Student: The target is the thiamine pyrophosphate enzyme TPP-binding domain-containing protein from Gammaproteobacteria bacterium.
Target sequence: MAHRHEDVARALADIADALDAPPAEVPGGRRPDVPAGPLRVRNIAATLAARAPDNCIVAVDSGGGGAAYGVMQHCVRHTWLNLTGGSIGQGGPAAVGAAVACPDRPVLALLGDGGAMYTNQFLWTAARENLDLVSVIFSNRQYNILEVEYRRLGVNEIGERAASLFDLSGPDLDWVALANAQGVAGTRAETCEEFDKSLGDALAEGGAHLIEAVL
Starting minibinder: GYKVEFATFQDGERYSLDMSVKRGDRELNININIFPDPETGAEVLLLEIFDMDDDSQDGAILEVEQDVTAFSREQMVEKVLAVIREFFAN

Modelled complex:
């Protein structure tokens, strides 16, 4: 009788065959070039694929973190820490647990800003335990950017209509301030160049870090 | 047309299939993971489709979670293909 794991592996192969999908080129340790320019989910993903340490542990919450993980998983030897059950904000606490359990492996947490808000105190634990954990927050600040641009236009009619649009915006979190308040070194990156520098510095220094990647 | 690539990955009891679907400057990522639920031991199939050009951060544009503990190999394949084909059919 075939083992259940063999059935699962064959099912995945059958899916790829049924979709007539050729295999991707084997990465073989090949990492992409670091992109330049404004941050986008795909550019964060490419930078992570370029810079993530070999043998890291990657904790993924839903949202942009999932998209970025899909890209990097082909490029980096790692252990994936996936979260089930739809529990909001499990990414941070799970990353802390992994860092405690595996102190000689760096941990990357790829977190959506909404979900991470519910359990942001994982940062305090990471700082107090001196954990080797880099948390990347995929932050959407588009509504704030639009409000700034409308104010710069200075037109009263546009200003009034723009103000009503901004009533639909949720509150902005200052992730850098939240991280620093809890003893975690925080940085904000708005470009690929800034993100690459923040990531490189965090990985080289070790310890607990948070990078707010502004999209 | 479309450029479609895939990779498979195994980490312990987790099996993953990742597919990149590209057309021009637009890219989708289809990620399929089958793994045991750490609390219940049930086998979970998680299918996510991401729009790699969508910076809104609302998450996957399609997310399906299915308990496949009792599924045969053929039933798992059928479930996934049905979801994918429906997604692309509009």
């Amino acid at each position: 009788m075939a083992h259940r794991h063999e059935d699962v592996a064959r099912a995945l192969a059958d899916i790829a065959d049924a979709l007539d999908a050729p295999p991707a080129e084997v990465p073989g340790g090949r990492r992409p070039d670091v992109p330049a320019g404004p941050l986008r989910v795909r550019n964060i993903a490419a930078t992570l694929a370029a810079r993530a340490p070999d043998n890291c542990i990657v904790a993924v919450d839903s949202g942009g973190g999932g998209a970025a993980y899909g890209v990097m998983q082909h490029c980096v030897r790692h252990t994936w820490l996936n979260l089930t059950g739809g529990s909001i904000g499990q990414g941070g606490p799970a990353a802390v647990g992994a860092a405690v359990a595996c102190p000689d492996r760096p941990v990357l947490a790829l977190l959506g800003d909404g979900g991470a808000m519910y359990t942001n105190q994982f940062l305090w634990t990471a700082a107090r335990e001196n954990l080797d954990l880099v948390s990347v927050i995929f932050s959407n600040r588009q509504y704030n950017i639009l409000e700034v641009e409308y104010r710069r236009l200075g037109v009263n009619e546009i200003g009034e209509r723009a103000a009503s649009l901004f009533d639909l915006s949720g509150p902005d979190l200052d992730w850098v301030a939240l991280a620093n308040a809890q003893g975690v070194a925080g940085t904000r990156a708005e470009t690929c160049e800034e993100f690459d520098k923040s990531l490189g510095d965090a990985l080289a220094e070790g310890g607990a870090h948070l990078i707010e990647a502004v999209l | 047309g479309y450029k479609v690539e895939f990779a498979t990955f195994q980490d312990g009891e987790r099996y993953s299939l990742d597919m990149s679907v590209k057309r021009g400057d637009r890219e989708l990522n289809i990620n399929i993971n089958i793994f045991p639920d750490p609390e219940t031991g049930a086998e979970v199939l998680l299918l996510e489709i991401f729009d790699m050009d969508d910076d809104s951060q609302d998450g996957a544009i399609l997310e399906v979670e299915q308990d496949v503990t009792a599924f045969s190999r053929e039933q798992m394949v059928e479930k996934v293909l049905a979801v994918i084909r429906e997604f692309f059919a509009n």
Structures and binding effects alike are computed here, not measured, and they could be wrong. The first mutant is V77I/L81F, in the binder's helix 1. V77 lies against the target's A11 and I15, and L81 against its A18 and L19. What does the pair do?

Tutor: It is predicted to be neutral, so the starting design remains the best design so far. I77 keeps both of V77's contacts and adds the target's D14, while F81 keeps A18 and L19 and adds I15. All four side chains are nonpolar, which probably explains why this greasy helical face accepts either version.

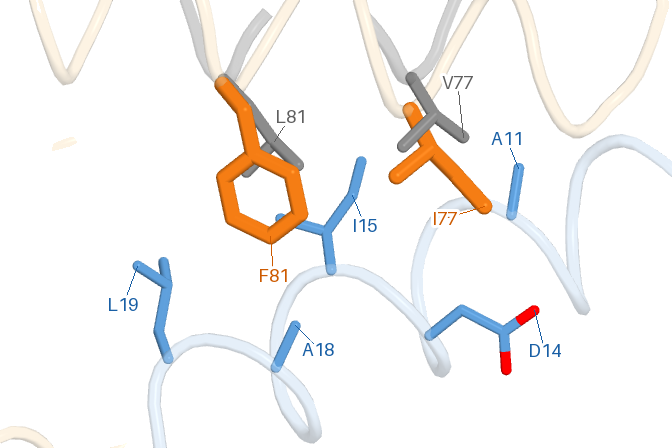
Close-up of V77I/L81F with the old side chains in gray, the new ones in orange and the target's A11, D14, I15, A18 and L19 in blue. Only one of the repeated predictions is pictured each time, with dashes for its possible hydrogen bonds; the text goes by what most predictions agree on, which may be fewer bonds.

Student: Next is E43K, on the binder's strand 4. E43 forms a salt bridge with the target's R4. Does reversing the charge matter?

Tutor: The calculation sees no real change, and the substitution is not carried forward. K43 gives up the salt bridge and rests against the target's V8 instead. The binder's V68 and F71 also lose their backbone H-bonds to R4. That salt bridge probably adds little to predicted binding, since losing it costs nothing visible.

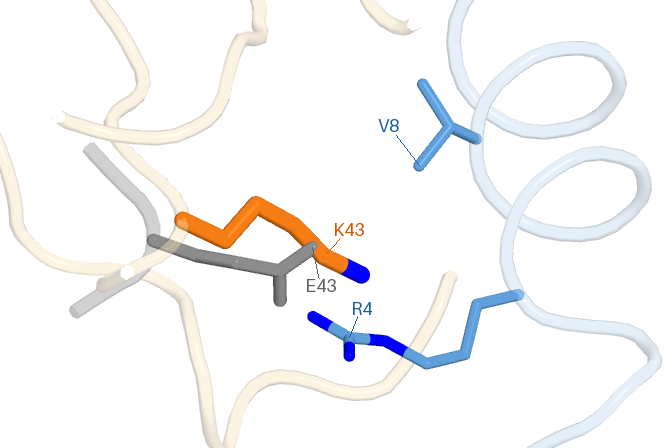
Close-up of E43K with the target's R4 and V8.

Student: Now N33L/F50W. N33, on strand 3, sits against the target's W80, and F50, on strand 4, against its G66 and A67. How does this mutant rank?

Tutor: Much higher than the starting design, so N33L and F50W both carry forward in the new best design so far. L33 stays against W80, and W50 keeps G66 and A67 while adding the target's G63. Elsewhere, the binder's Y2 now reaches the target's L19. A nonpolar side chain beside a tryptophan, and a larger aromatic over small residues, both plausibly suit this surface. The two substitutions come together, so their shares can't be separated.

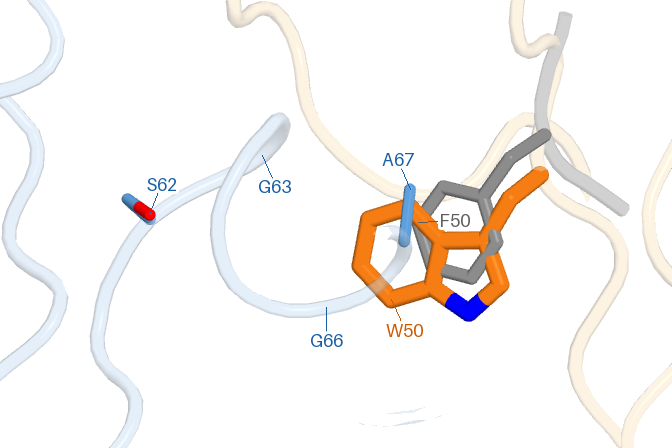
Close-up of F50W with the target's S62, G63, G66 and A67.

Student: On that design, A7V/F9D changes two strand 1 residues. A7 only grazes the target's A24, while F9 sits against its L12 and A13. What happens?

Tutor: The mutant is expected to hurt predicted binding, and the best design so far stands. The binder settles into a shifted pose in which V7 has slight contact with the target's T79, and D9 slight contact with T79 and W80. Replacing an aromatic ring with a charged side chain probably sacrifices nonpolar contact, though A7V may contribute too.

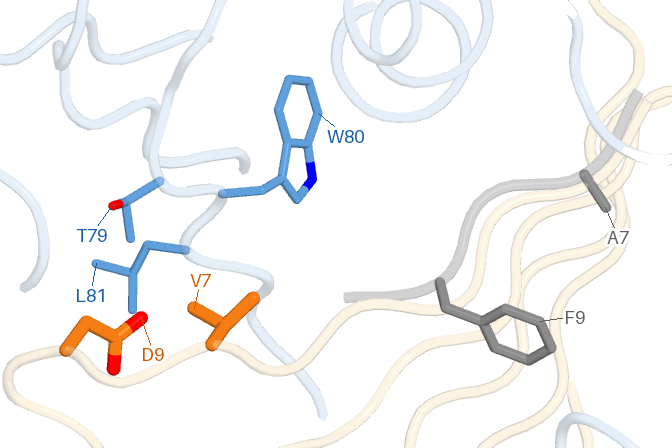
Close-up of A7V/F9D, the old binder laid onto the new pose, with the target's T79, W80 and L81.

Student: L46A trims a strand 4 side chain that makes only slight contact with the target's W80. Is losing it a problem?

Tutor: No, the smaller residue is favored by the calculation, and L46A joins the best design so far. A46 itself has no lasting contact with the target. The pose shifts, bringing the binder's E5 to the target's V26 and F6 to its L12 and P23, while V4 loses P22, F9 loses L12 and L17 loses I15. With contacts both won and lost, they don't clearly explain the gain.

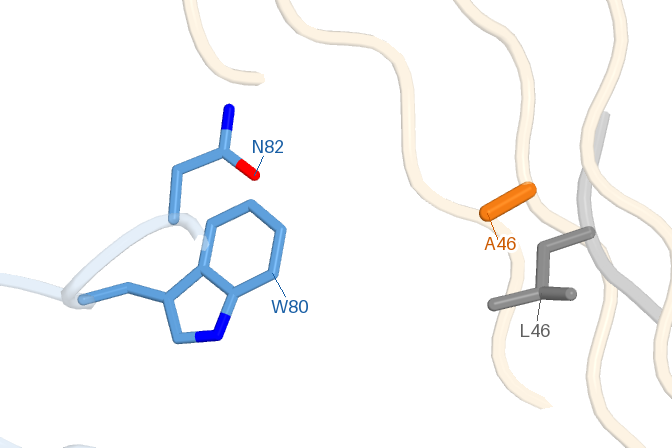
Close-up of L46A with the target's W80 and N82.

Student: What about Q57G/E65W? Q57 is a loop residue lightly touching the target's G63 and G64, and E65, on strand 5, lies against its T84.

Tutor: This one is computed to be strongly unfavorable, so neither substitution is kept. The model can't settle on how the mutant sits, which leaves no reliable new contacts to describe. Glycine removes a side chain and loosens the chain, and tryptophan adds bulk, so either could be responsible. The pair doesn't show which.

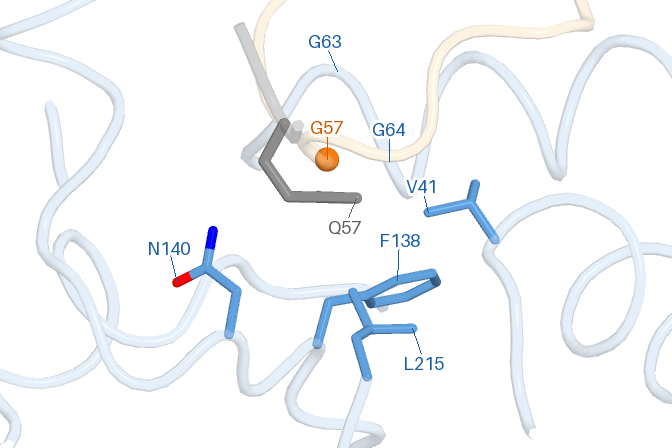
Close-up of Q57G with the target's V41, G63, G64, F138, N140 and L215.

Student: L17F is a single substitution on strand 2. L17 nestles against the target's V8 and L12. Might a larger ring do more there?

Tutor: It is predicted to be deleterious, and L17 stays. F17 keeps V8 and L12 and even adds the target's H5, so the loss isn't at its own contacts. Elsewhere, the binder's F6 leaves L12 and R73 loses its salt bridge with the target's D14. The extra bulk may be disturbing these neighbors.

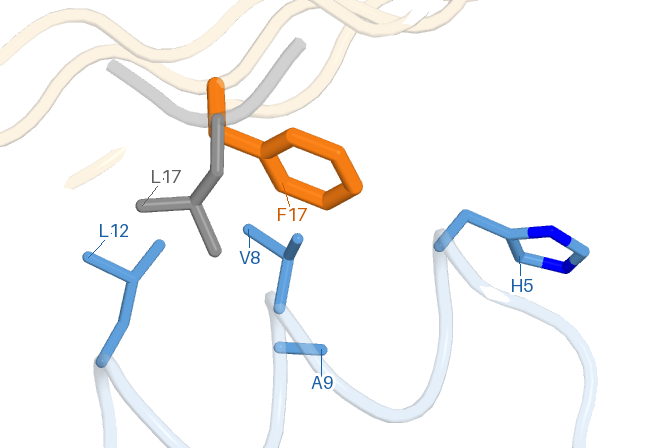
Close-up of L17F with the target's H5, V8, A9 and L12.

Student: Then I34Q/D55E. I34, on strand 3, touches the target's R4. D55, in a loop, has a salt bridge with R40 and an H-bond to the backbone of V41, and also touches L215. Does keeping the negative charge at 55 suffice?

Tutor: Apparently not: the mutant ranks far lower than the best design so far, which is unchanged. Q34 still touches R4, but E55 has only slight contact with R40 and L215, without the salt bridge or the H-bond. The binder's D53 also loses its backbone H-bond to R40. The longer acid probably fits less well than aspartate, although I34Q could share the blame.

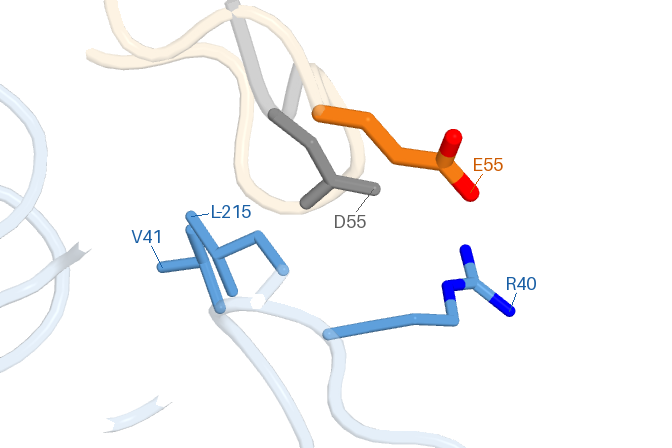
Close-up of D55E with the target's R40, V41 and L215.

Student: F6I/D18W touches two strands. F6, on strand 1, contacts the target's L12, P23, A24 and E25 and shares backbone H-bonds with A24 and V26. D18, on strand 2, lies against H74. Where does this mutant land?

Tutor: It ranks higher, and both substitutions enter the best design so far. I6 keeps L12, P23 and both sets of backbone H-bonds, but drops the side-chain contact with A24 and E25. W18 remains against H74. In addition, the binder's D11 and R14 now make H-bonds to the backbone of the target's H78. The broad aromatic at 18 may cover H74 better than a small acid, but the pair is untested separately.

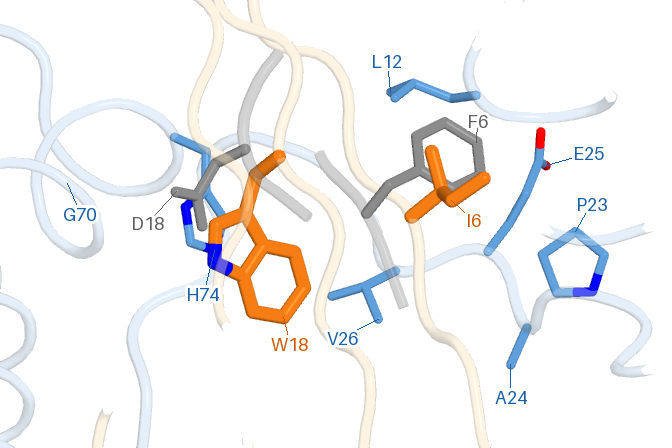
Close-up of F6I/D18W with the target's L12, P23, A24, E25, V26, G70 and H74.

Student: E63I swaps a strand 5 acid for a nonpolar residue. E63 has no steady contact with the target. Does the change register?

Tutor: Barely, if at all: it is predicted to be neutral and is left out. I63 finds no steady contact either. A few contacts rearrange elsewhere, with the binder's L17 losing L12 and I34 gaining V8. A position this detached from the target probably has little direct say in predicted binding.

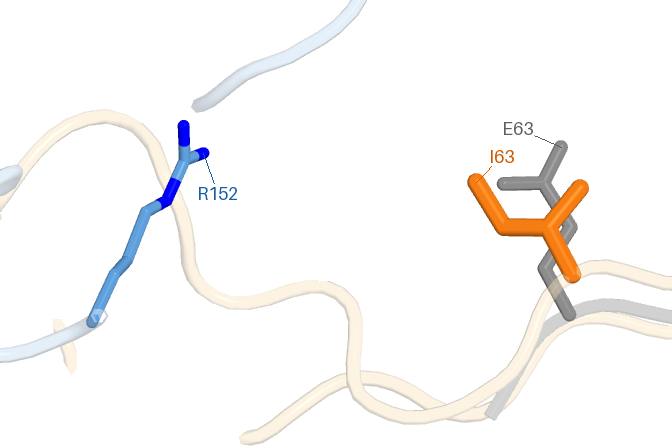
Close-up of E63I with the target's R152.

Student: V4A/R14T shortens two side chains. V4, on strand 1, touches the target's A21 and P23 and shares backbone H-bonds with A24. R14, on strand 2, lies along H78 and H-bonds both its side chain and its backbone. What is the effect?

Tutor: A large predicted loss, so V4 and R14 are retained. A4 has backbone H-bonds with P22 and A24 but no side-chain packing, and T14 only skims the target's N82. The pose shifts as well. Both replacements are smaller, and threonine lacks arginine's reach and charge, which likely costs the H78 contacts. How much each one matters is unknown.

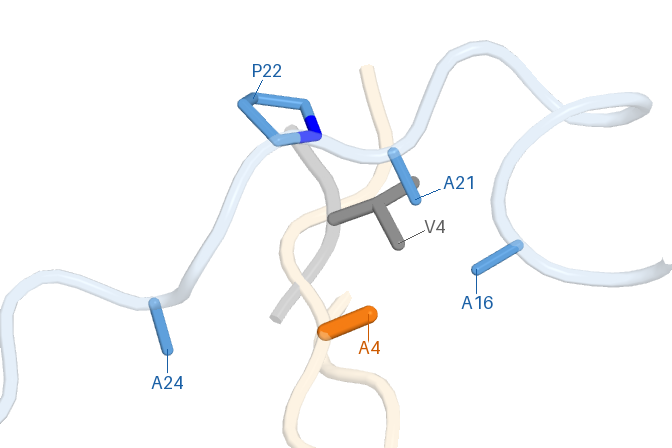
Close-up of V4A, the old binder laid onto the new pose, with the target's A16, A21, P22 and A24.

Student: V68Q puts a polar side chain in a loop where V68 touches the target's R4. Better or worse?

Tutor: Neither, according to the calculation, and V68 stays in the best design so far. Q68 still touches R4, and its backbone now H-bonds to R4. Meanwhile the binder's F71 loses the target's D7 and V8. Because contact with R4 survives, the position probably tolerates a polar side chain as readily as a nonpolar one.

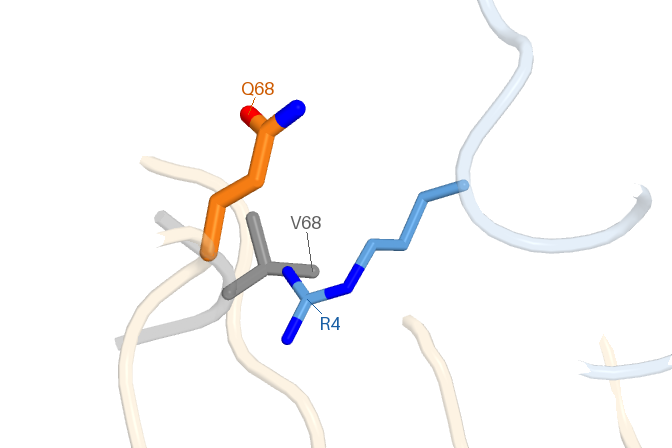
Close-up of V68Q with the target's R4.

Student: D58P is another loop substitution, at a residue with no steady contact with the target. Does proline upset anything?

Tutor: Not noticeably in rank: the mutant is computed to be on a par with the best design so far, which doesn't change. P58 lightly touches the target's N144 and V148. The binder's M52 loses its backbone H-bond to R42, and R73 loses its salt bridge with D7, yet the prediction hardly moves. D58 is probably too far out to matter much.

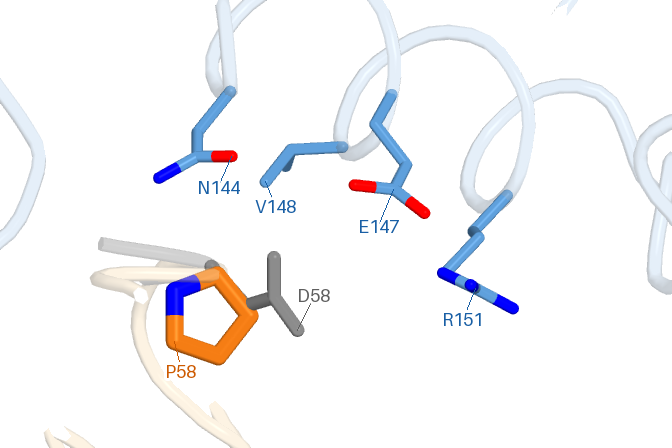
Close-up of D58P with the target's N144, E147, V148 and R151.

Student: D11P/D55Q removes two acids. D11, on strand 1, has a salt bridge with the target's R77 and an H-bond to the backbone of H78. D55 again has its salt bridge with R40 and its H-bond to the backbone of V41. How costly is that?

Tutor: Very, by prediction: the mutant ranks far lower, and both acids remain. P11 still touches R77, but has no charge to pair with it. Q55 makes only slight contact with R40, N140 and L215. The binder's R14 also loses its contact with the side chain of H78. Removing negative charge opposite two arginines is the likely trouble, with the split between them unresolved.

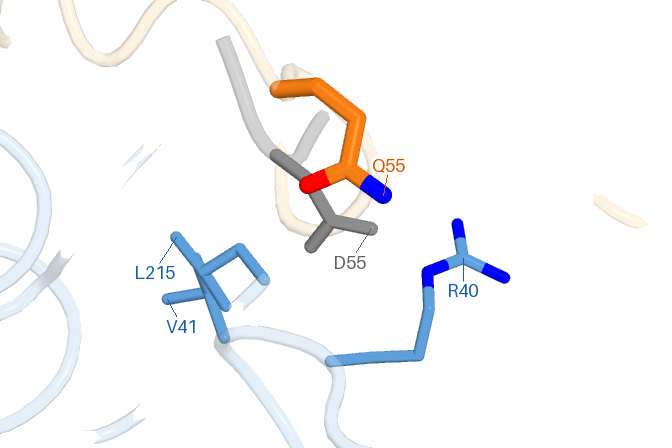
Close-up of D55Q with the target's R40, V41 and L215.

Student: N31F/V68I adds nonpolar bulk. N31, on strand 3, touches the target's G70, and V68 touches R4. Does the extra surface pay off?

Tutor: It earns no predicted advantage, so N31 and V68 stay. F31 keeps G70 and adds the target's V71, and I68 still touches R4. Against that, the binder's A7 loses H74, S16 loses its H-bond to Q73 and W50 loses G63. Those losses may offset the added contact.

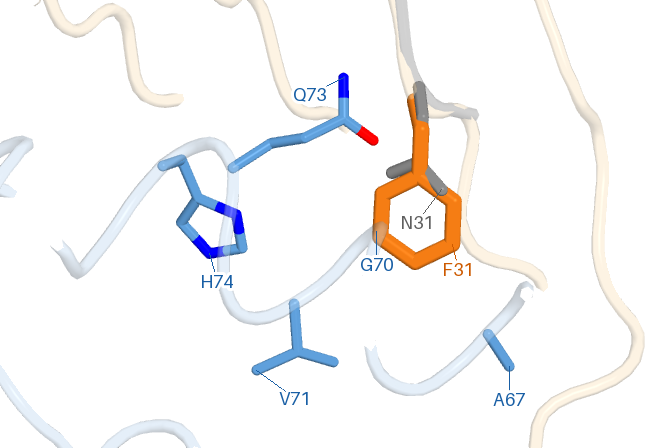
Close-up of N31F with the target's A67, G70, V71, Q73 and H74.

Student: E27K reverses a charge on strand 3, where E27 forms a salt bridge with the target's R42. Is this as harmless as E43K?

Tutor: Far from it: E27K is strongly disfavored by the calculation, and E27 stays. K27 has no steady contact with the target. The binder's A7 also loses H74, and S16 its H-bond to Q73. Putting a positive charge where an acid paired with an arginine probably replaces attraction with repulsion.

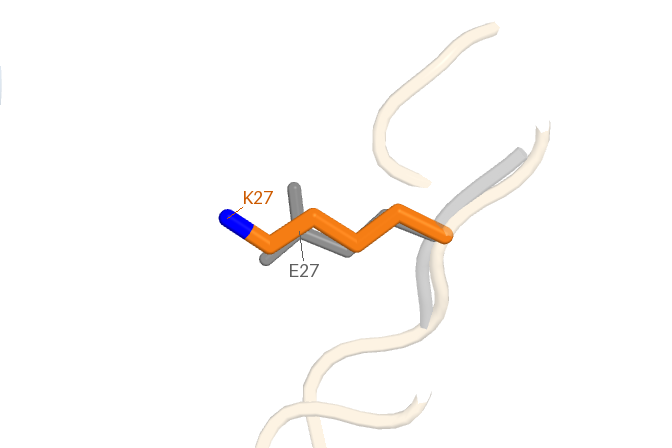
Close-up of E27K, the old binder laid onto the new pose, with no target residue close enough to be drawn.

Student: So which design comes out on top, and how does it differ from the start?

Tutor: The F6I/D18W mutant, which also carries N33L, F50W and L46A. It is predicted to be far better than the starting design.
Final binder: GYKVEIATFQDGERYSLWMSVKRGDRELNINILIFPDPETGAEVLALEIWDMDDDSQDGAILEVEQDVTAFSREQMVEKVLAVIREFFAN

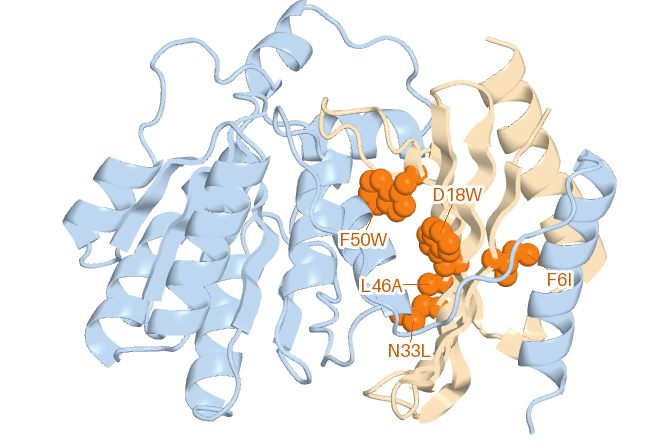
The whole final complex, with the target in pale blue, the binder in pale orange and the side chains that differ from the start as orange spheres.

Student: What does this target want from a binder?

Tutor: The predictions favor acids facing the target's arginines. E27 opposite R42 has the clearest support, because E27K was tested alone. D55 opposite R40 looks demanding, since mutants with glutamate or glutamine there both rank far lower, though each carried a second substitution. D11 opposite R77 rests on one paired test. Not every acid counts, as E43K shows.

Nonpolar and aromatic side chains suit the rest of the surface. The best design has L33 against W80, W50 over G63, G66 and A67, W18 against H74, and I6 near L12 and P23, all supported only as pairs. L17 is preferred to phenylalanine, and A46 to leucine, so bigger isn't always better. In the helix, 77 and 81 accept nonpolar residues of different sizes.

Keeping V4, R14 and F9 seems prudent, as does leaving Q57 and E65 alone, though none of these was tested singly. Positions 58, 63 and 68 look permissive. What the predictions most advise against is losing or reversing the charge opposite R42, and, with less certainty, disturbing the acids opposite R40 and R77.